# Side-chain changes in a minibinder against a Bacillales cupin

The target was a cupin from Bacillales.

Target sequence: MKIFRFDLGVGRKIDKFDSNFIMSRISVVEGRVHIGCMHLEAEGLIGRHEAPIPQLLLIMNGAGQVSGEDGERVNVQSGDAVFWTQGESHETVSQNGLTAIVIEGENLDPAAFMPVKE

Starting minibinder: SDVEIVAKILGLKNYEVSLGVELEIKNSKDEDDIEYIAIFVLDDKDTGKRYLALVAVDKDGDKWVMVIELN

This is the structural model for those sequences.
């Protein structure tokens, strides 16, 4: 499991047409990609299971904790991206709820575009 | 821009983007042929409402917009 940042502090300002927003590129994917929106209610749990293909979880609102193969829970919040490799056992929990975008694809490479969260 | 399109659909006059990401898809084999996806959070500064938007763009330049309210 690896954690990346895509918050405003690490994004690239879009200068075209005097735009005033910041965009972070998260990946360039070849082939089929699956995109979903996950809503986790307060005290919500997505129980431990394996990622069938590489999975990127973008925390868009709220906060929680994630774990990978080692079972160690890591705090994540809005602007954090979680990456699990193919077959990696993982779990997500949130005390107060969160909304996330789930991206699944065979060729995800978030490290090419997003800085690692230290 | 995709942000301006969504803001116009929602009727937002005073807004800002608090998160924004993009995904480029190459050599898509799906019938929709989506080549680009933008995902962002719009904050309505007049009401305090927050929106999660997804804009998908196909090879023909047609756009598919999805919006949900976060708060």
């Amino acid at each position: 499991m690896k954690i990346f940042r895509f918050d405003l502090g690490v994004g690239r300002k879009i200068d075209k047409f005097d735009s005033n927003f910041i965009m972070s590129r998260i990946s360039v994917v070849e082939g089929r990609v699956h995109i979903g929106c996950m809503h986790l209610e307060a005290e919500g749990l997505i129980g431990r299971h394996e990622a069938p293909i590489p999975q990127l979880l973008l925390i868009m609102n709220g906060a929680g904790q994630v774990s990978g193969e080692d079972g160690e829970r890591v705090n994540v919040q809005s602007g954090d991206a979680v990456f699990w490799t193919q077959g990696e056992s993982h779990e997500t929990v949130s005390q107060n709820g969160l909304t996330a975008i789930v991206i699944e694809g065979e060729n995800l490479d978030p490290a090419a575009f997003m800085p690692v969260k230290e | 821009s995709d942000v301006e399109i969504v803001a116009k659909i929602l009727g937002l006059k005073n807004y800002e983007v608090s998160l924004g990401v993009e995904l480029e898809i190459k050599n898509s084999k799906d019938e929709d042929d989506i080549e680009y996806i933008a995902i962002f959070v719009l904050d309505d500064k007049d009401t305090g409402k927050r929106y999660l938007a997804l804009v998908a763009v196909d090879k023909d330049g047609d756009k598919w917009v999805m919006v949900i309210e976060l708060n």

All structures and outcomes here were predicted by a model, not measured, and real binding may differ.

## V21W

V21W made predicted affinity much lower than that of the starting design. Valine, on the binder's first strand, had rested against target F6 and I26, whereas the mutant could not be placed reliably. The indole ring was probably too large for this site.

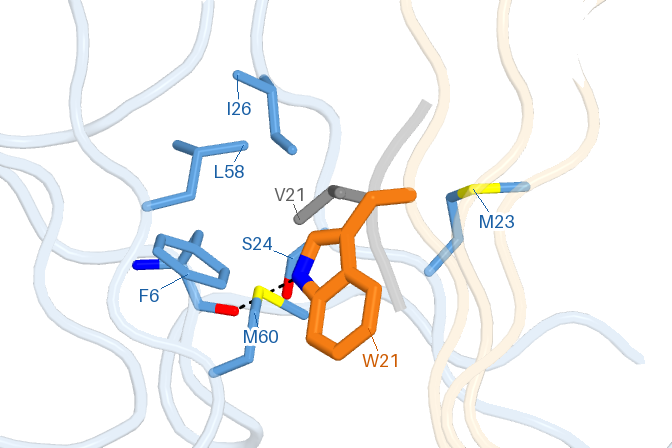
V21W beside target F6, I26, L58 and M60, with the old side chain gray, the new one orange and target residues blue. Dashes in these pictures mark polar contacts in a single prediction; the text goes by what most predictions agree on, which may be fewer bonds.

## L19E/V21I/L23S/K26F

The L19E/V21I/L23S/K26F mutant was much less likely to bind, by the model, and had no dependable docked position. Binder L19 had contacted target F6 and M60, and binder L23 target I26, V29 and I103. Polar replacements plausibly suited these greasy patches poorly, though none of these first-strand changes was isolated.

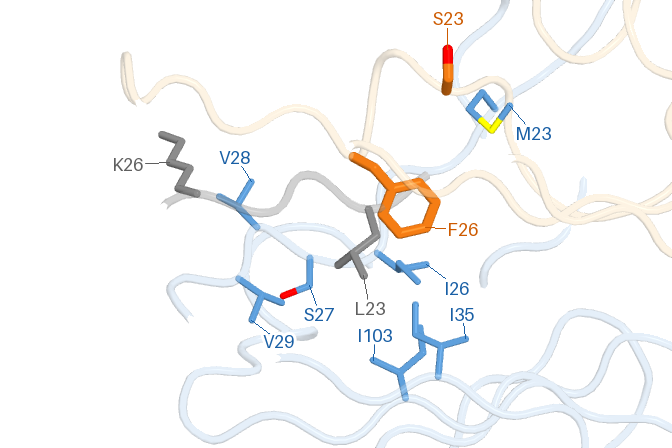
K26F and L23S, overlaid on the earlier design's pose, near target I26, V28, V29 and I103.

## K26W/I37M/L52V/L70T

K26W/I37M/L52V/L70T was expected to be a much weaker binder than the start. In order, the original side chains had touched target V28; I35; M60 and I101; and N61 and T99. The model found no convincing complex, so the loss could not be traced to any one change.

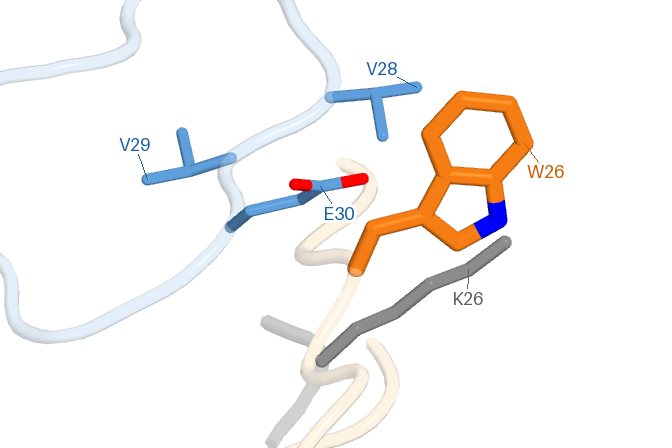
K26W near target V28, V29 and E30.

## I37V

I37V raised predicted affinity and became the best design so far. This second-strand residue lay against target I35 both before and after losing a methyl group, so the contacts did not explain the gain.

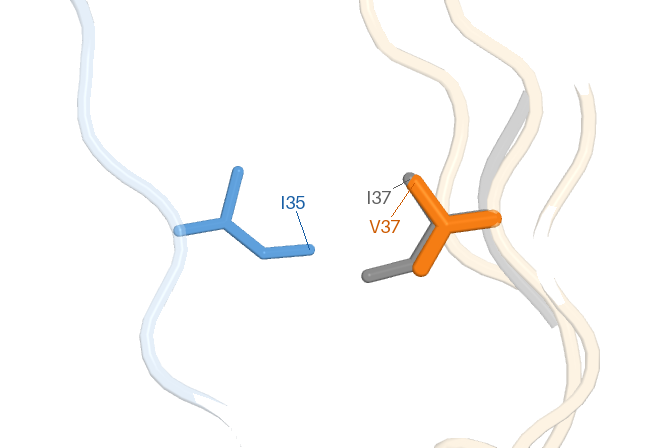
I37V beside target I35.

## V21A

Added to I37V, V21A gave an expected stronger binder and was carried forward. Alanine still reached target F6 and I26, and binder I39 gained a contact with target M60. Together with the tryptophan result, this suggested a tight site where a small side chain let the neighboring strand settle closer.

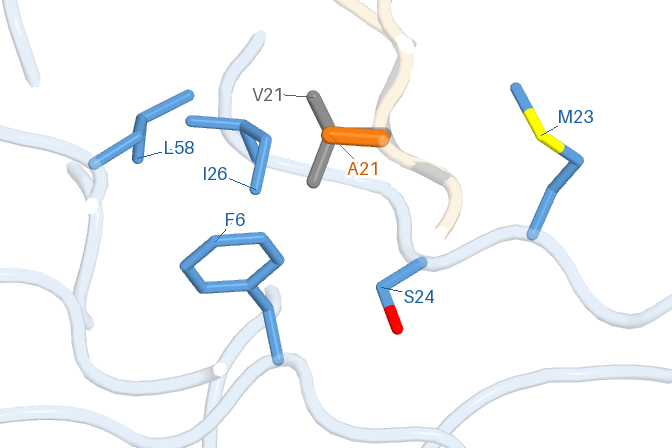
V21A among target F6, I26 and L58.

## G20V

With G20V, predicted affinity fell far below that of the best design so far. The backbone hydrogen bond to target S24 survived, and valine added contacts with target F21 and M23. However, binder V3 lost target F21, and binder D30 lost its salt bridge to target R32. A branched side chain in this paired strand may have shifted the binder.

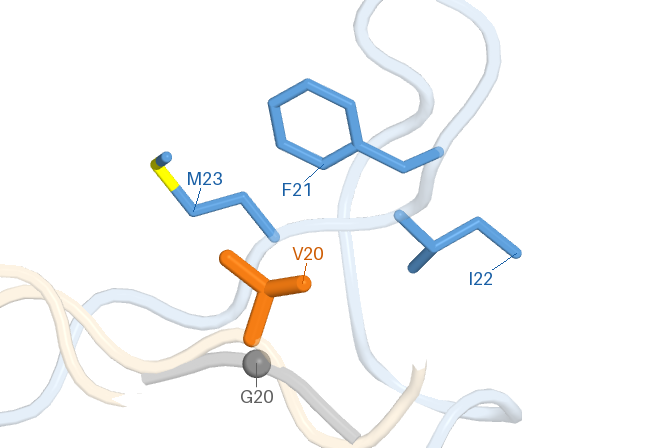
G20V near target F21, I22 and M23.

## N27D

N27D left predicted affinity about the same and was not kept. Asparagine, in the loop after the first strand, had hydrogen-bonded to target E30, while aspartate only grazed target G31. That hydrogen bond appeared to contribute little.

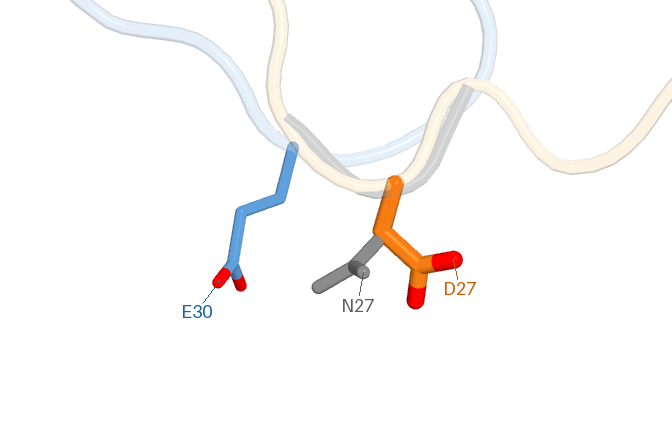
N27D beside target E30.

## E69Q

The E69Q mutant was about as likely to bind, by the model, and was set aside. Neither side chain at this fourth-strand position engaged the target consistently, which fitted the indifference to its charge.

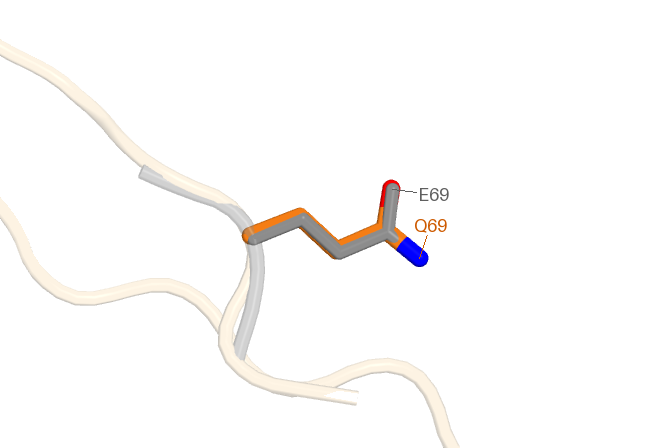
E69Q, with no target residue close enough to draw.

## I9K/E22L/K26D/A38M

I9K/E22L/K26D/A38M had higher predicted affinity and became the best design so far, retaining V21A and I37V. Binder E22 had formed a salt bridge with target R12; leucine instead lay against target F17, keeping the backbone bonds to target S24 and I26. On the second strand, alanine 38 had only brushed target M23, whereas methionine reached target F17, D18 and M23. Binder E24 and Y36 also gained target F17, and binder Y15 gained target F21.

Binder D26 kept the backbone bond to target V29 but lost lysine's contacts with target V28 and G31, and helix position 9 stayed out of the interface. Enclosing the aromatic ring of target F17 was a plausible source of the gain, although no single change could be credited.

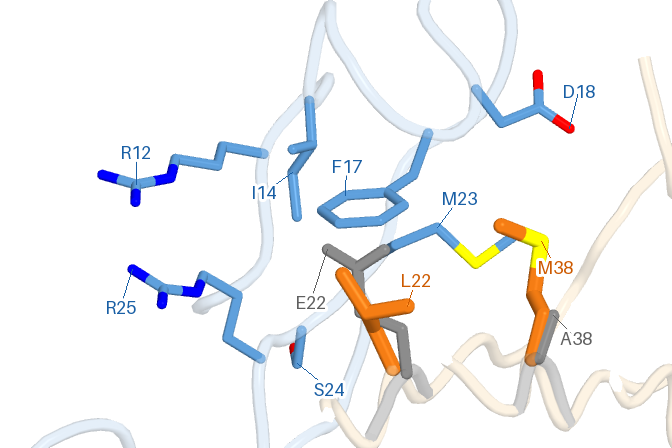
E22L and A38M around target R12, F17, D18, M23 and R25.

## E4D

E4D made no clear difference to predicted affinity and was not adopted. The shorter side chain in the binder's helix no longer reached target F21, while binder L22 picked up target I14. The lost contact was apparently minor or offset.

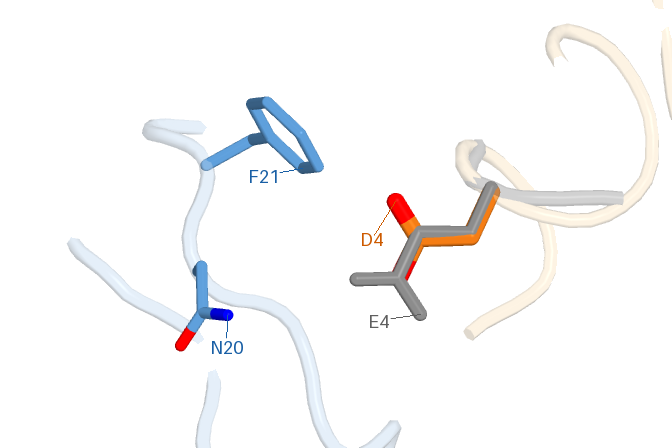
E4D near target N20 and F21.

## E24A

E24A was expected to be a weaker binder. Alanine preserved the backbone bonds to target S27 and V29 and the contact with V28, but lost target F17 and the salt bridge to R25. Binder M38 also came away from target F17 and D18. A long side chain here seemed to help hold the cluster around that ring together.

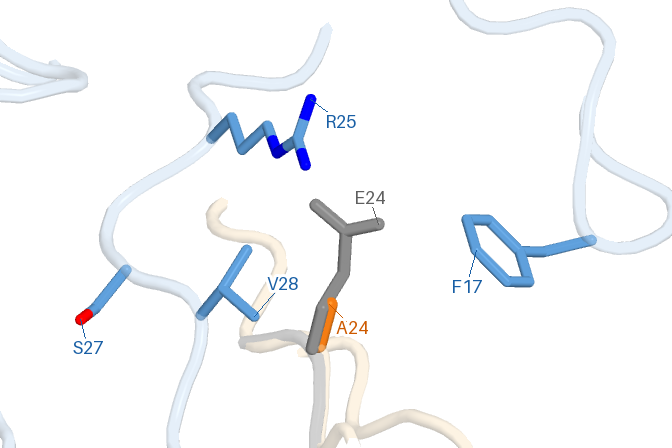
E24A near target F17, R25, S27 and V28.

## E24M

With E24M, predicted affinity was about level with the best design so far, so glutamate stayed. Like alanine, methionine gave up the salt bridge to target R25, but it still touched target F17. The comparison suggested that reaching the ring mattered more than carrying a charge.

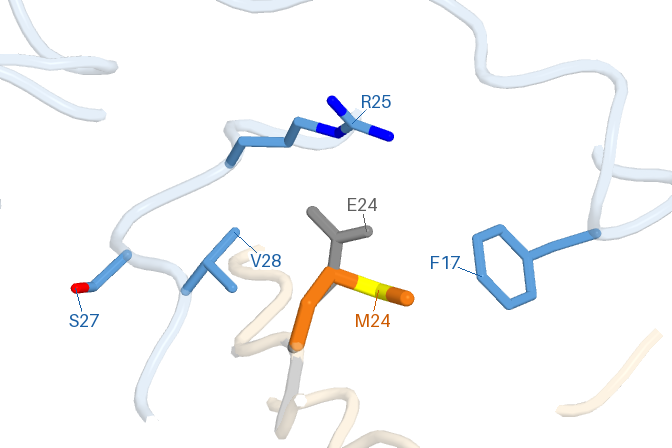
E24M near target F17, R25, S27 and V28.

## R50Q

R50Q was expected to bind about equally well and was not retained. Glutamine on the third strand hydrogen-bonded to target N61 as arginine had, so a neutral polar group appeared sufficient.

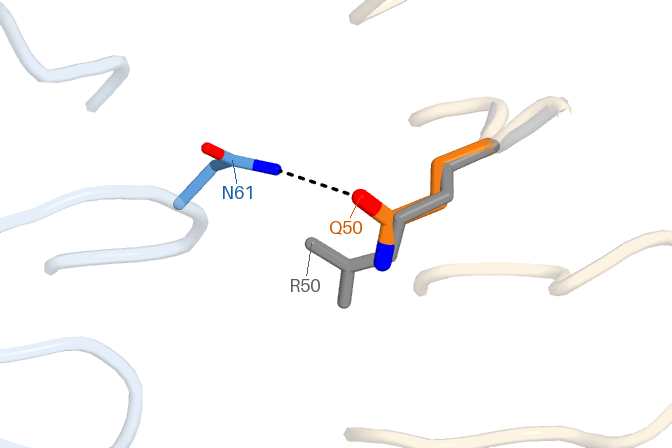
R50Q beside target N61.

## L23D

L23D made the design much less likely to bind, by the model. Leucine on the first strand had nestled against target S27, V29 and I103. Aspartate hydrogen-bonded to target S27, but lost V29 and sat against I26 and I103. Burying a carboxylate among hydrocarbon side chains probably cost more than the new bond returned, consistent with the earlier mutant containing L23S.

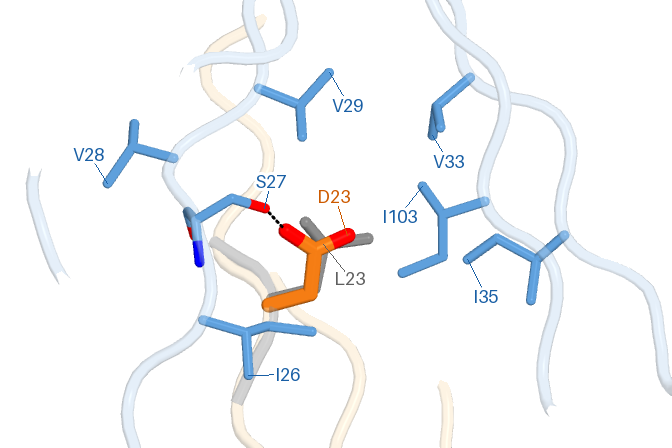
L23D among target I26, S27, V29 and I103.

## V37I

The reversion V37I left predicted affinity essentially unchanged, and valine stayed. Either residue touched target I35, and binder I68 gained target C37. Valine's earlier advantage did not recur in this background, for reasons the contacts did not reveal.

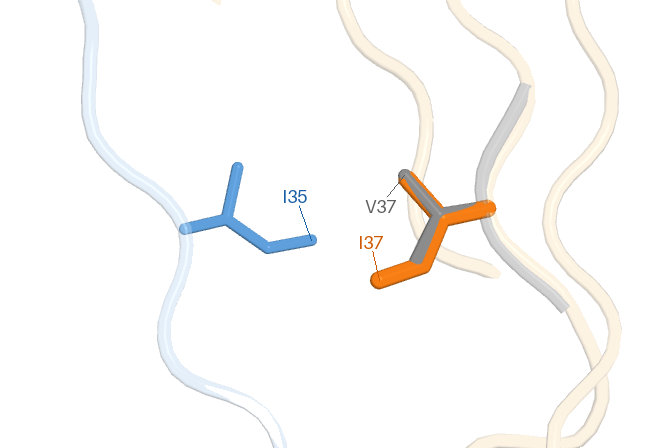
V37I beside target I35.

## S1D/L19S/L22R/I25V

Predicted affinity was much lower for S1D/L19S/L22R/I25V. Binder L19 had covered target F6, D7, M60 and G79, while serine only skimmed target L8 and M60. Binder R22 kept its backbone bonds but left target F17 and R25, binder V25 fell short of target V33, and binder D1 lacked serine's hydrogen bond to target D18. Lost hydrophobic contact was a likely cause, perhaps with repulsion from target R25, but the effects could not be separated.

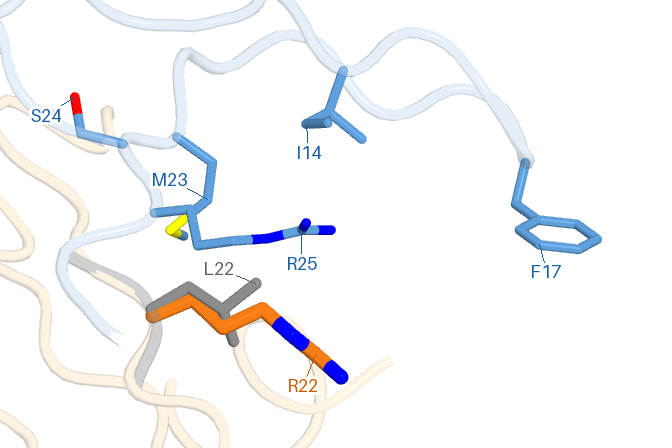
L22R near target F17, M23 and R25.

## L22F/E24Q/L52A/L54F

L22F/E24Q/L52A/L54F was expected to be a far weaker binder. Binder positions 22, 24 and 38 all lost target F17. On the third strand, alanine at 52 gave up target M60 and I101, although phenylalanine at 54 reached I101. Disruption of either hydrophobic patch could have been responsible.

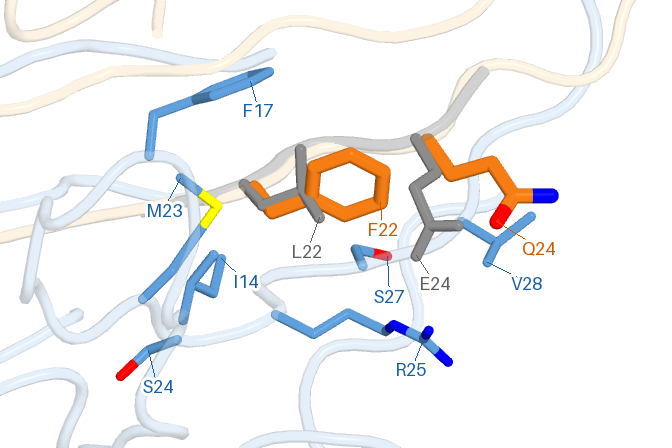
L22F and E24Q near target F17, M23, R25 and V28.

## L19M/A21L/L22I/R50M

By the model, L19M/A21L/L22I/R50M was much less likely to bind. Binder M19 still touched target F6 and M60, and binder L21 extended to target L58 and M60. Meanwhile, binder I22 and E24 lost target F17, and binder M50 lacked the hydrogen bond to target N61. The extra contacts at 21 may have reflected crowding, in line with alanine's earlier advantage, though the other changes could also have contributed.

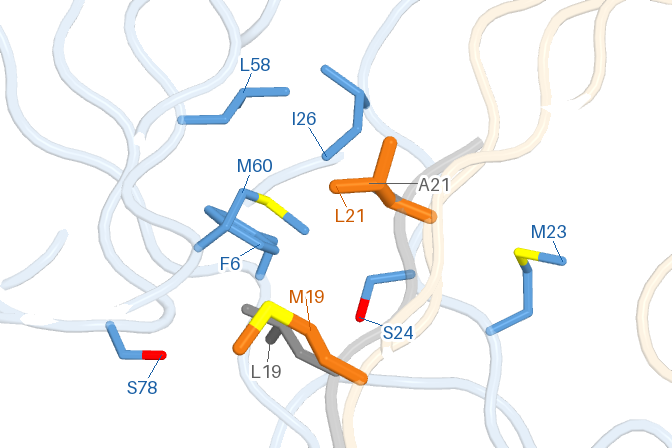
L19M and A21L among target F6, I26, L58, M60 and S78.

## V3Y

V3Y lowered predicted affinity and was dropped. Tyrosine in the binder's helix kept target F21 and added D18, but binder Y15, E24 and M38 lost target F21, F17 and D18, respectively. The larger ring may have competed with its neighbors for this target loop.

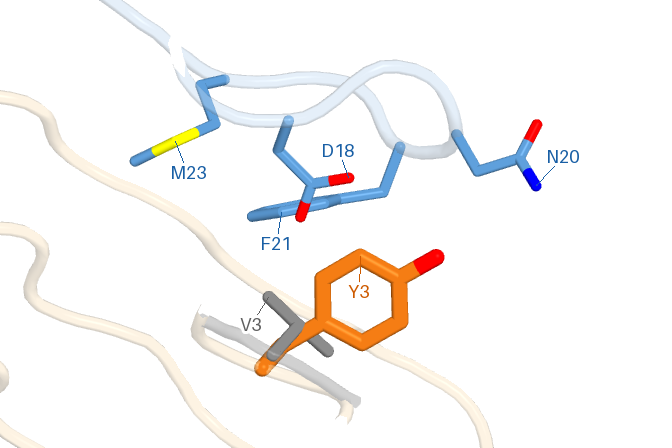
V3Y near target D18, N20, F21 and M23.

## I9K/V21A/E22L/K26D/I37V/A38M

The best design overall carried I9K/V21A/E22L/K26D/I37V/A38M. Its predicted affinity was much higher than that of the start, and its interface was modelled with confidence.

Final sequence: SDVEIVAKKLGLKNYEVSLGALLEIDNSKDEDDIEYVMIFVLDDKDTGKRYLALVAVDKDGDKWVMVIELN

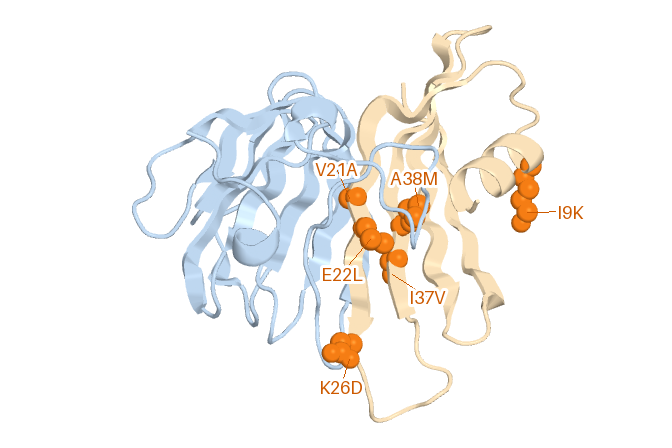
The final complex, with the target pale blue, the binder pale orange and side chains that differ from the start as orange spheres.

The predictions favored a binder whose first strand paired, backbone to backbone, with target S24 to V29. Along that strand, they preferred glycine at 20, alanine at 21 against target F6 and I26, and leucine at 23 against target V29 and I103. Hydrophobic side chains at binder 19 and 52, near target M60, also seemed useful, though they were changed only in combinations.

The model also favored surrounding target F17, with binder L22 and M38 (introduced together) and a long side chain at 24, either glutamate or methionine. Binder 37 accepted valine or isoleucine in the final background, and binder 50 arginine or glutamine. The predictions argued against bulk at binder 3, 20 and 21, a buried charge at 23 and truncation at 24. Added contacts were no guarantee of higher predicted affinity, particularly when existing contacts with target F17 and F21 were lost in exchange.